# Nanobody substitutions against the XerC core-binding domain

Target, the core-binding domain of the tyrosine recombinase XerC from Stutzerimonas stutzeri: MQNELDAYFEYLRSARQLSGHSLDAYRRDLDKVLTYCERERIAGWRDLQGRHLRHLIAEQHRQGQSSRSLARLLSSVRGLYRYLN

Starting nanobody (VHH): QVQLQESGGGLVQAGGSLRLSCAASGQTDDVNIMGWFRQAPGKEREFVALINLMLGGTYYADSVQGRFTISRDNAETTVYLQMNSLKPEDTAVYYCAASGRLSSRRPEDYDYWGQGTQVTVSS

The predicted pose of the binder on its target:
Amino acid sequence: MQNELDAYFEYLRSARQLSGHSLDAYRRDLDKVLTYCERERIAGWRDLQGRHLRHLIAEQHRQGQSSRSLARLLSSVRGLYRYLN
Amino acid sequence: QVQLQESGGGLVQAGGSLRLSCAASGQTDDVNIMGWFRQAPGKEREFVALINLMLGGTYYADSVQGRFTISRDNAETTVYLQMNSLKPEDTAVYYCAASGRLSSRRPEDYDYWGQGTQVTVSS
């Protein structure tokens, strides 16, 4: 999972020319997803399901994350899966 | 269990349009992506399009990009495939499929399938 994520951020930096601030925010969002996957023993990006993402969003909401931060987390996930697809 | 029901297939002349529908019922909370595959006689099922119901992204096979549009009904777990500028090579049985995954173009990654609807494009 980390190898694909590292490749994605190299792609964003080199091919899409995103700002460093945007990349830092996306990295933090996707690190939360990786931490969730490690805890829940989800082995690969192909194994992650919608129910897992809903569960993570619910946890983050209960921990006080704003609706804006949760929307950005979902956008980060959407961008990653567009790249992996 | 999730049940998928396709509709909207038929016969159309080349250059014409059709709109396919797929209604999902049952335990639809387990569905995250819905998509369309097609199978022409003697060929394997091939990916056409998918939509992610949670994240909202759409993806298309290169052969249909710009001609086909996948969309959804916000009120129900129903997806549509608008097929424009149809060609004889689009002739196939079109299958609706569903999965809990976040994305896949591979038929083996879809757990639920419709019975198929025939689309025939005459020259």
């Amino acid at each position: 999972m980390q190898n694909e994520l590292d490749a994605y951020f190299e792609y964003l930096r080199s091919a899409r020319q995103l700002s460093g601030h945007s990349l830092d925010a996306y990295r933090r969002d996707l690190d939360k997803v990786l931490t969730y996957c490690e805890r829940e023993r989800i082995a690969g990006w192909r194994d992650l399901q919608g129910r897992h993402l809903r569960h993570l969003i619910a946890e983050q909401h209960r921990q006080g994350q704003s609706s804006r931060s949760l929307a950005r987390l979902l956008s980060s996930v959407r961008g990653l899966y567009r790249y992996l697809n | 269990q999730v049940q998928l029901q396709e509709s909207g297939g038929g016969l159309v002349q080349a250059g014409g349009s059709l709109r396919l529908s797929c209604a999902a019922s049952g335990q639809t909370d387990d569905v995250n992506i819905m998509g369309w595959f097609r199978q022409a006689p003697g060929k394997e099922r091939e990916f056409v399009a998918l939509i992610n119901l949670m994240l909202g992204g759409t993806y298309y096979a290169d052969s249909v990009q710009g001609r086909f549009t996948i969309s959804r009904d916000n009120a129900e777990t129903t997806v549509y495939l608008q097929m424009n500028s149809l060609k004889p090579e689009d002739t196939a049985v079109y299958y609706c499929a569903a999965s809990g995954r976040l994305s896949s173009r591979r038929p083996e990654d879809y757990d639920y399938w419709g019975q198929g609807t025939q689309v025939t494009v005459s020259s």

The site spanned two stretches of the target, R46 to R54 and L74 to N85, both mostly helical. Arginines R46, R51, R54, R78 and R82 lay among the hydrophobic residues L48, L53, L74, V77 and Y81, and the starting binder reached them with all three CDRs. Numbering runs sequentially along each chain and follows no antibody scheme. All structures and binding outcomes here were computed, and none was measured.

## R106E

The predicted binding outlook for R106E was neutral. The binder's R106, in CDR3, had sat near the like charge of target R46. Glutamate removed that pairing but made no lasting contact of its own, and the starting design stayed the best so far.

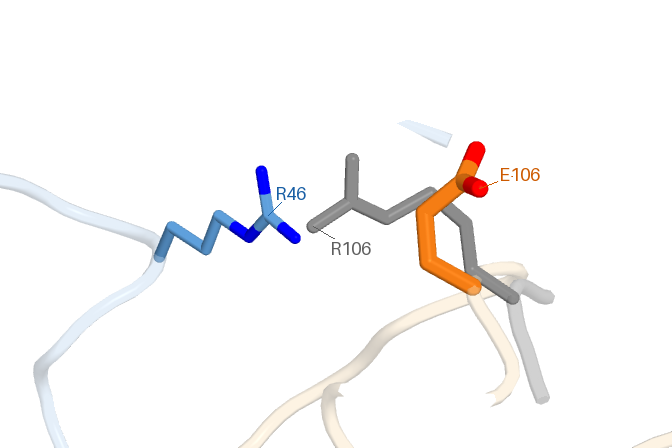
R106E near target R46, with the old side chain in gray, the new one in orange and target residues in blue. Here and below, any dashes link polar atoms that lie close in one sampled model; the discussion ignores those that don't recur across predictions.

## D109W

According to the model, D109W greatly diminished binding. The CDR3 aspartate had formed a salt bridge with target R46, whereas tryptophan only lay against that arginine. New contacts from binder M54 and S103 apparently could not make up for the lost charge pair, and D109 was kept.

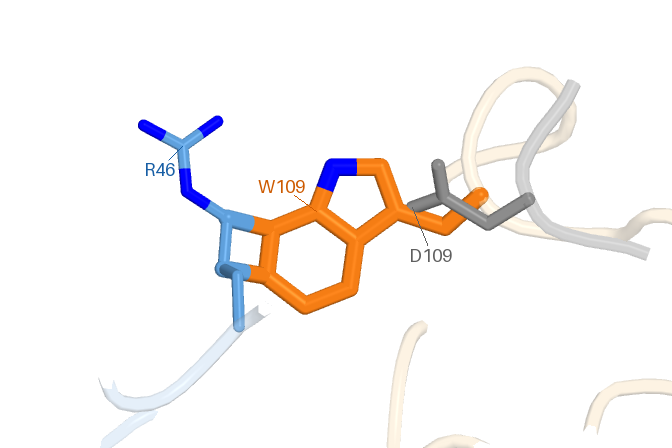
D109W with target R46.

## Y59R

With Y59R, the binder's engagement with the target was predicted to be impaired. The CDR2 tyrosine had rested against target R82 and N85, which arginine only grazed, and binder L55 lost contact with target R78. A neutral ring probably suited this positively charged patch better, and Y59 stayed.

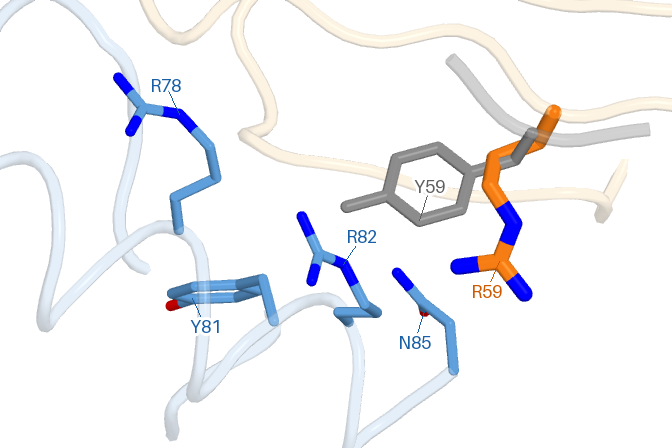
Y59R with target R78, Y81, R82 and N85.

## L53W

After L53W, the binder showed a gain in predicted affinity over the best design so far. Neither side chain at this CDR2 position held a steady contact with the target. Elsewhere, binder S103 gained contact with target Y81, binder L55 left target L53 and L74, and binder D29 lost its backbone hydrogen bond to target R54. The larger ring may have reshaped the loop, though the contacts did not explain the gain. L53W was carried forward.

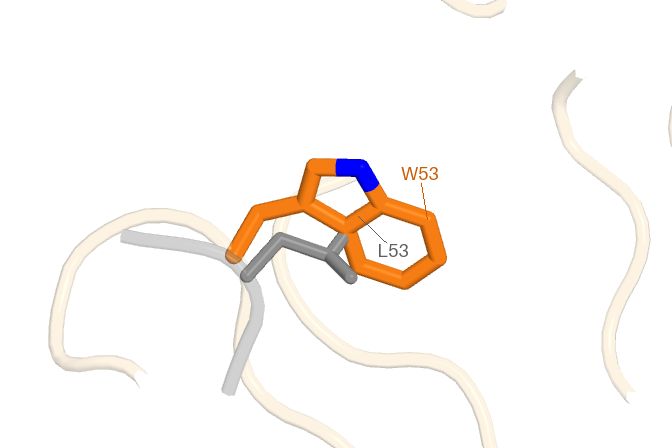
L53W, with no target residue close enough to be drawn.

## G57S on the L53W design

The G57S variant was predicted to be about as able to bind as the best design so far. The CDR2 glycine had no steady contact, and serine only brushed target R78. Binder D29 regained its hydrogen bond to target R54 while binder S103 lost target Y81, perhaps an even trade. The substitution was not adopted.

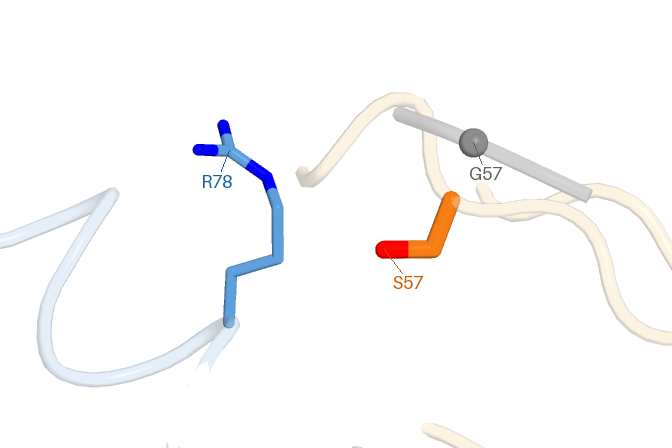
G57S on the L53W design, with target R78.

## R101S

Where R101S was made, modelled affinity slipped. In the L53W design, this CDR3 arginine hydrogen-bonded to the backbone of target R46 and formed a salt bridge with target D47. Serine, likely too short for either role, only skimmed target L48, Q49 and G50. R101 was retained.

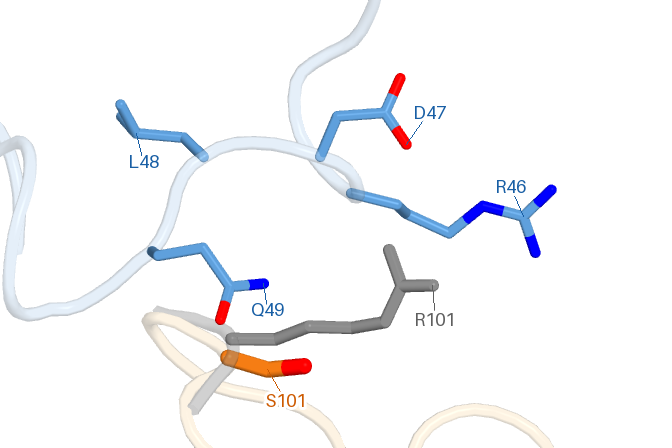
R101S with target R46, D47, L48 and Q49.

## N52D

The predicted binding outlook for N52D was positive. This CDR2 position made no steady target contact as either residue. Binder L55 gained contact with target R78, while binder S103 let go of target Y81 and switched to using its backbone to hydrogen-bond with target N85. The negative charge may have complemented the arginine-rich site from a distance or adjusted the loop. N52D joined L53W in the best design so far.

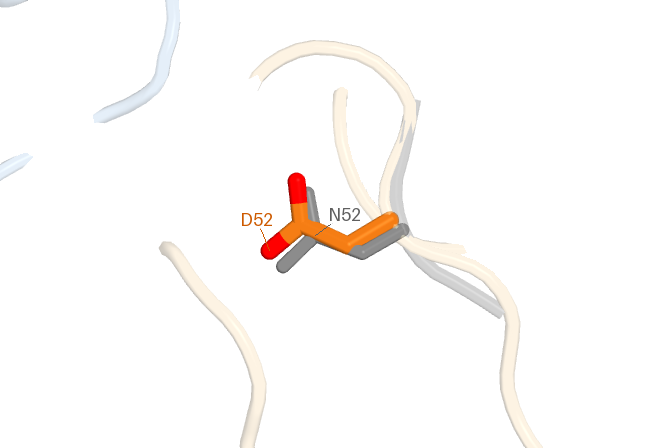
N52D, with no target residue near enough to be shown.

## L55Q

The model indicated that L55Q sharply diminished binding. The CDR2 leucine had nestled against target V77, R78 and Y81, with a backbone hydrogen bond to R78. Glutamine kept that bond and added another to the R78 backbone, but lost Y81. A polar amide was probably a poor match for this largely apolar surface, and leucine stayed.

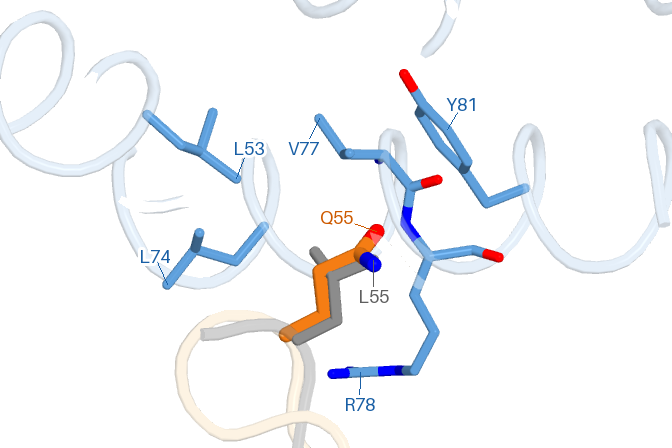
L55Q with target L53, L74, V77, R78 and Y81.

## L102D

With L102D, engagement was predicted to be severely impaired. The CDR3 leucine had fitted among target L48, Q49, L53 and Y81. With aspartate, the model could not place the binder confidently, so the new contacts were unknown. Burying a charge among hydrophobic side chains was the likely cost, and the variant was dropped.

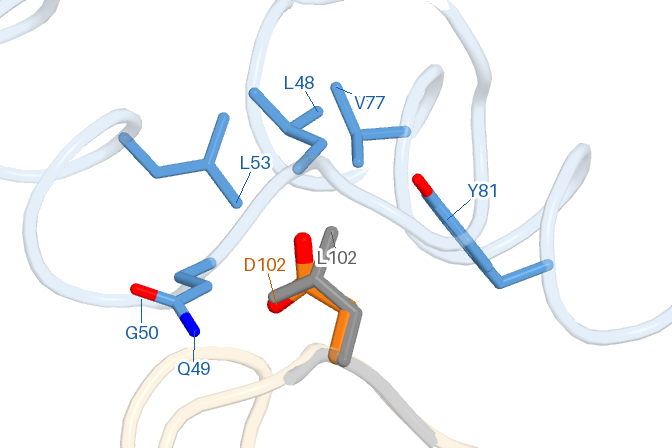
L102D with target L48, Q49, G50, L53, V77 and Y81.

## L55R

After L55R, the binder showed a large loss in predicted affinity. Arginine kept the backbone hydrogen bond to target R78 and lay along L74 and R78, but gave up the leucine's contacts with V77 and Y81. As with glutamine, losing apolar contact probably mattered, here compounded by a positive charge beside R78. L55 remained.

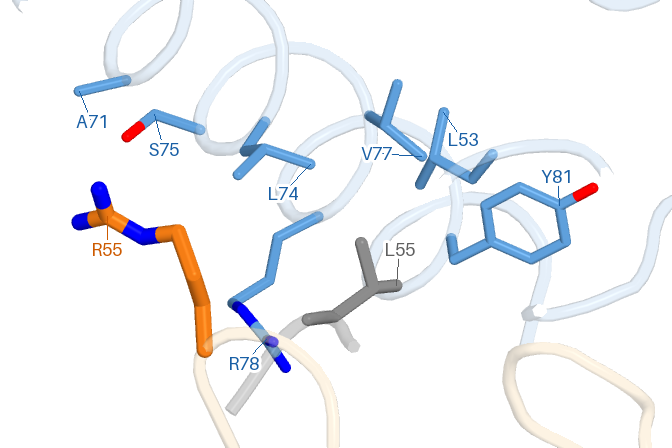
L55R with target L53, A71, L74, S75, V77, R78 and Y81.

## S104Y

The S104Y variant was predicted to be less able to bind. The CDR3 serine had only lightly met target R46 and N85, while tyrosine pressed against both and against Y81. The added contact did not account for the decline, although a bulky ring might have strained the loop. S104 was kept.

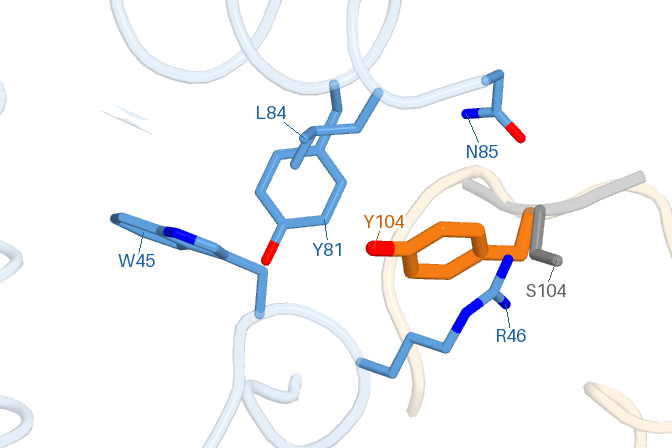
S104Y with target W45, R46, Y81, L84 and N85.

## N32D

Where N32D was made, computed affinity fell steeply. The CDR1 asparagine had sat against target G50, and aspartate exchanged that contact for a salt bridge with target R54. The snug fit of a neutral amide over the glycine may have been worth more than the charge pair. N32 stayed.

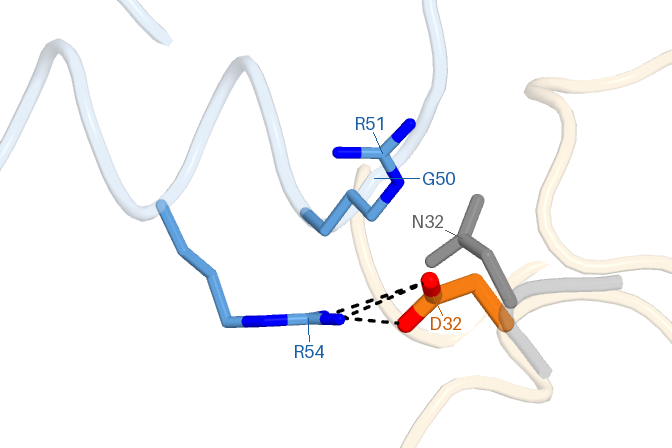
N32D with target G50, R51 and R54.

## L102F

The predicted binding outlook for L102F was negative. Phenylalanine kept the leucine's contacts with target L48, Q49, L53 and Y81 and also reached G50. Taken with the far larger loss for aspartate, this suggested a pocket that needed a hydrophobic side chain and fitted leucine better than a ring. L102 was retained.

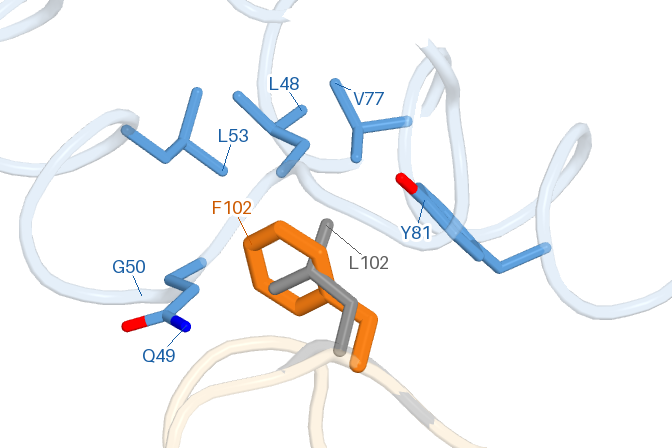
L102F with target L48, Q49, G50, L53, V77 and Y81.

## S104G

According to the model, S104G diminished binding. Glycine lost the serine's faint contacts with target R46 and N85, although binder D29 regained its hydrogen bond to target R54. Since tyrosine had also fared worse, serine may have held CDR3 in shape without the bulk of a ring or the flexibility of glycine. It was kept.

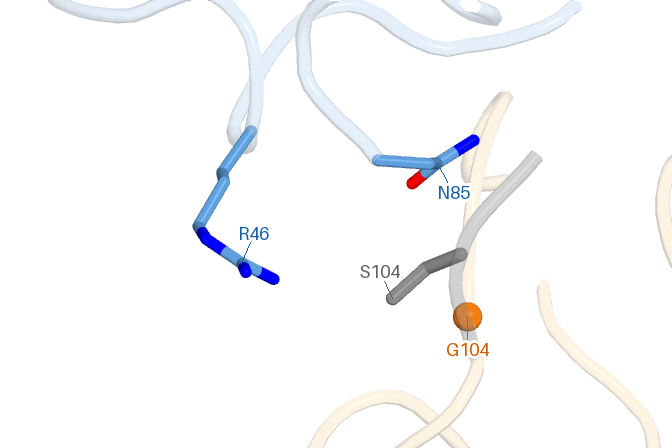
S104G with target R46 and N85.

## G57S on the N52D and L53W design

With G57S on this background, engagement was predicted to be enhanced. Glycine had grazed target R82, and serine grazed both R78 and R82. The larger change was at binder Y59, which gained hydrogen bonds to the backbones of target Y81 and R82 and a contact with N85. Serine may have steadied CDR2 in a shape that allowed these bonds. The same substitution had been neutral before N52D, so its benefit appeared to depend on that aspartate. G57S was carried forward.

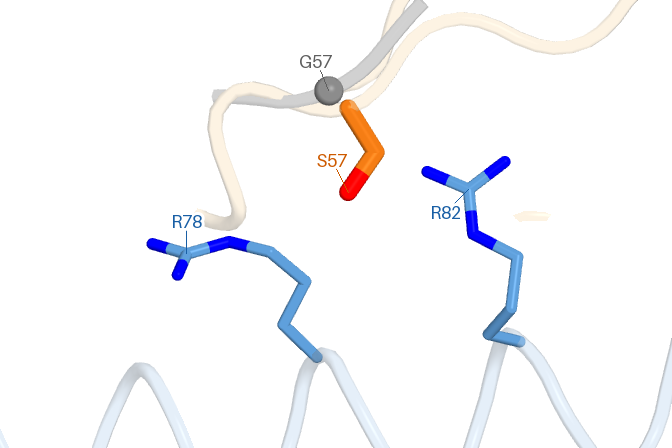
G57S on the N52D and L53W design, with target R78 and R82.

## L55F

After L55F, the binder showed a loss in predicted affinity. Phenylalanine kept target V77, R78 and Y81 and added L74, but the backbone hydrogen bond to R78 disappeared. So did the bonds from binder T58 to target R82 and from binder Y59 to target Y81 and R82. The ring supplied the apolar contact that glutamine and arginine had lacked, yet probably displaced the loop. L55 stayed.

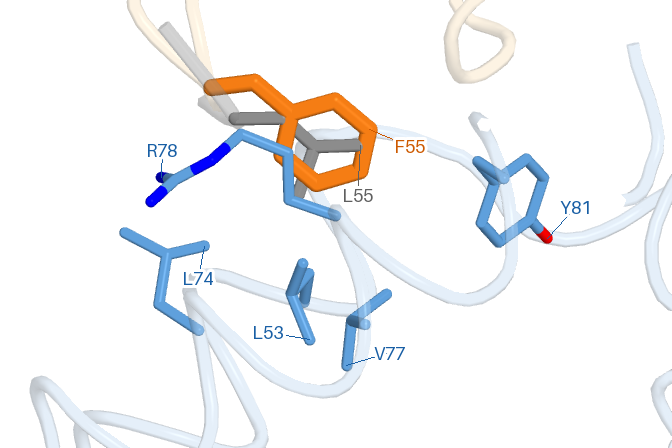
L55F with target L53, L74, V77, R78 and Y81.

## G100Q

The G100Q variant was predicted to bind about as well as the best design so far. Glutamine preserved the CDR3 backbone's hydrogen bond with the backbone of target G50, and it leaned on and hydrogen-bonded to target Q49. That extra polar contact seemed to add little, and glycine was kept.

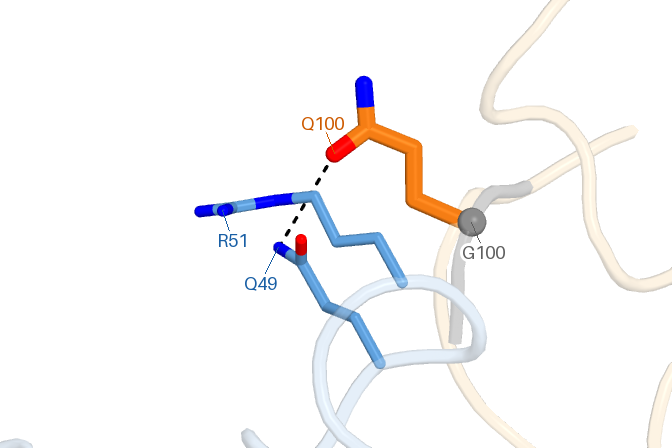
G100Q with target Q49 and R51.

## T58N

Where T58N was made, modelled affinity was preserved. Both residues hydrogen-bonded to target R82 through the CDR2 backbone, which probably explained why the side chain mattered little. T58 remained.

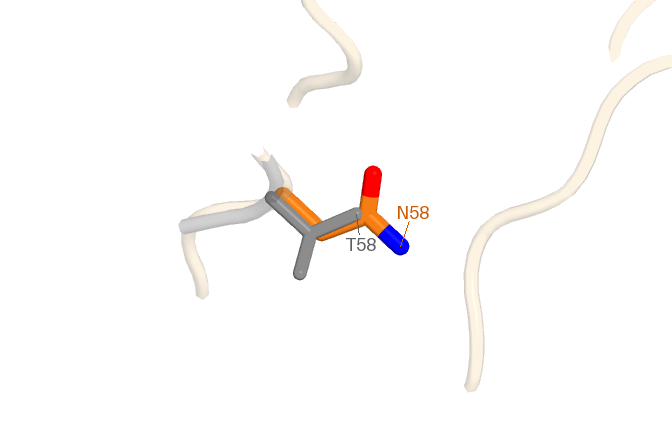
T58N, with no target residue close enough to appear.

## E108D

The predicted binding outlook for E108D was neutral. The CDR3 glutamate had no steady target contact, and aspartate kept the same charge while only brushing target R46. The substitution was not adopted.

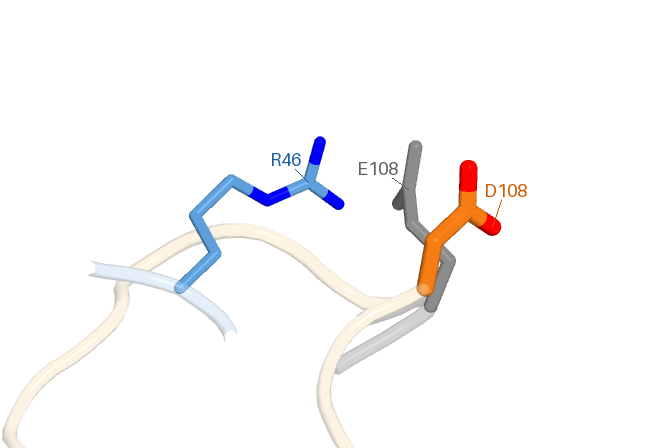
E108D with target R46.

## The resulting design

Best design overall: QVQLQESGGGLVQAGGSLRLSCAASGQTDDVNIMGWFRQAPGKEREFVALIDWMLGSTYYADSVQGRFTISRDNAETTVYLQMNSLKPEDTAVYYCAASGRLSSRRPEDYDYWGQGTQVTVSS

This design carried N52D, L53W and G57S, all in CDR2. Its predicted binding was far better than that of the starting nanobody, and its interface was modelled with confidence. None of the three residues made more than a glancing contact with the target, so they probably acted largely by positioning their neighbours.

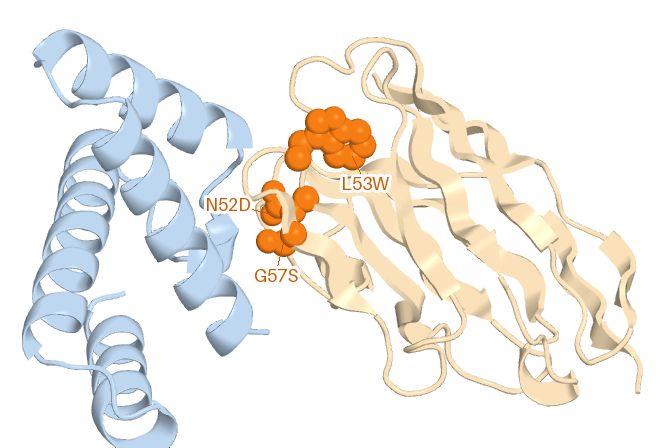
The whole final complex, with the target in pale blue, the binder in pale orange and the side chains that differ from the start as orange spheres.

## What the predictions favor against this target

The predictions favored two leucines as hydrophobic anchors: binder L55 against target V77, R78 and Y81, and binder L102 among target L48, Q49, L53 and Y81. The polar or charged replacements tried there were very costly, and phenylalanine was also unfavorable at both.

Around these anchors, the model favored an acidic residue at binder position 109 to pair with target R46, and a long arginine at 101 to reach the R46 backbone. It also preferred a neutral asparagine at 32 over target G50, a small serine at 104, and tyrosine at 59 along target Y81, R82 and N85, supported by D52, W53 and S57 in CDR2. Binder positions 58 and 100 bonded through their backbones and tolerated the substitutions tried, as did the peripheral positions 106 and 108.

The predictions argued against placing arginine beside target R78 or R82, and against assuming that an acidic residue would help anywhere on this basic surface. Extra bulk or a new polar bond did not pay when it displaced an existing fit, and a substitution that was neutral on one background could be worth retrying after a nearby change.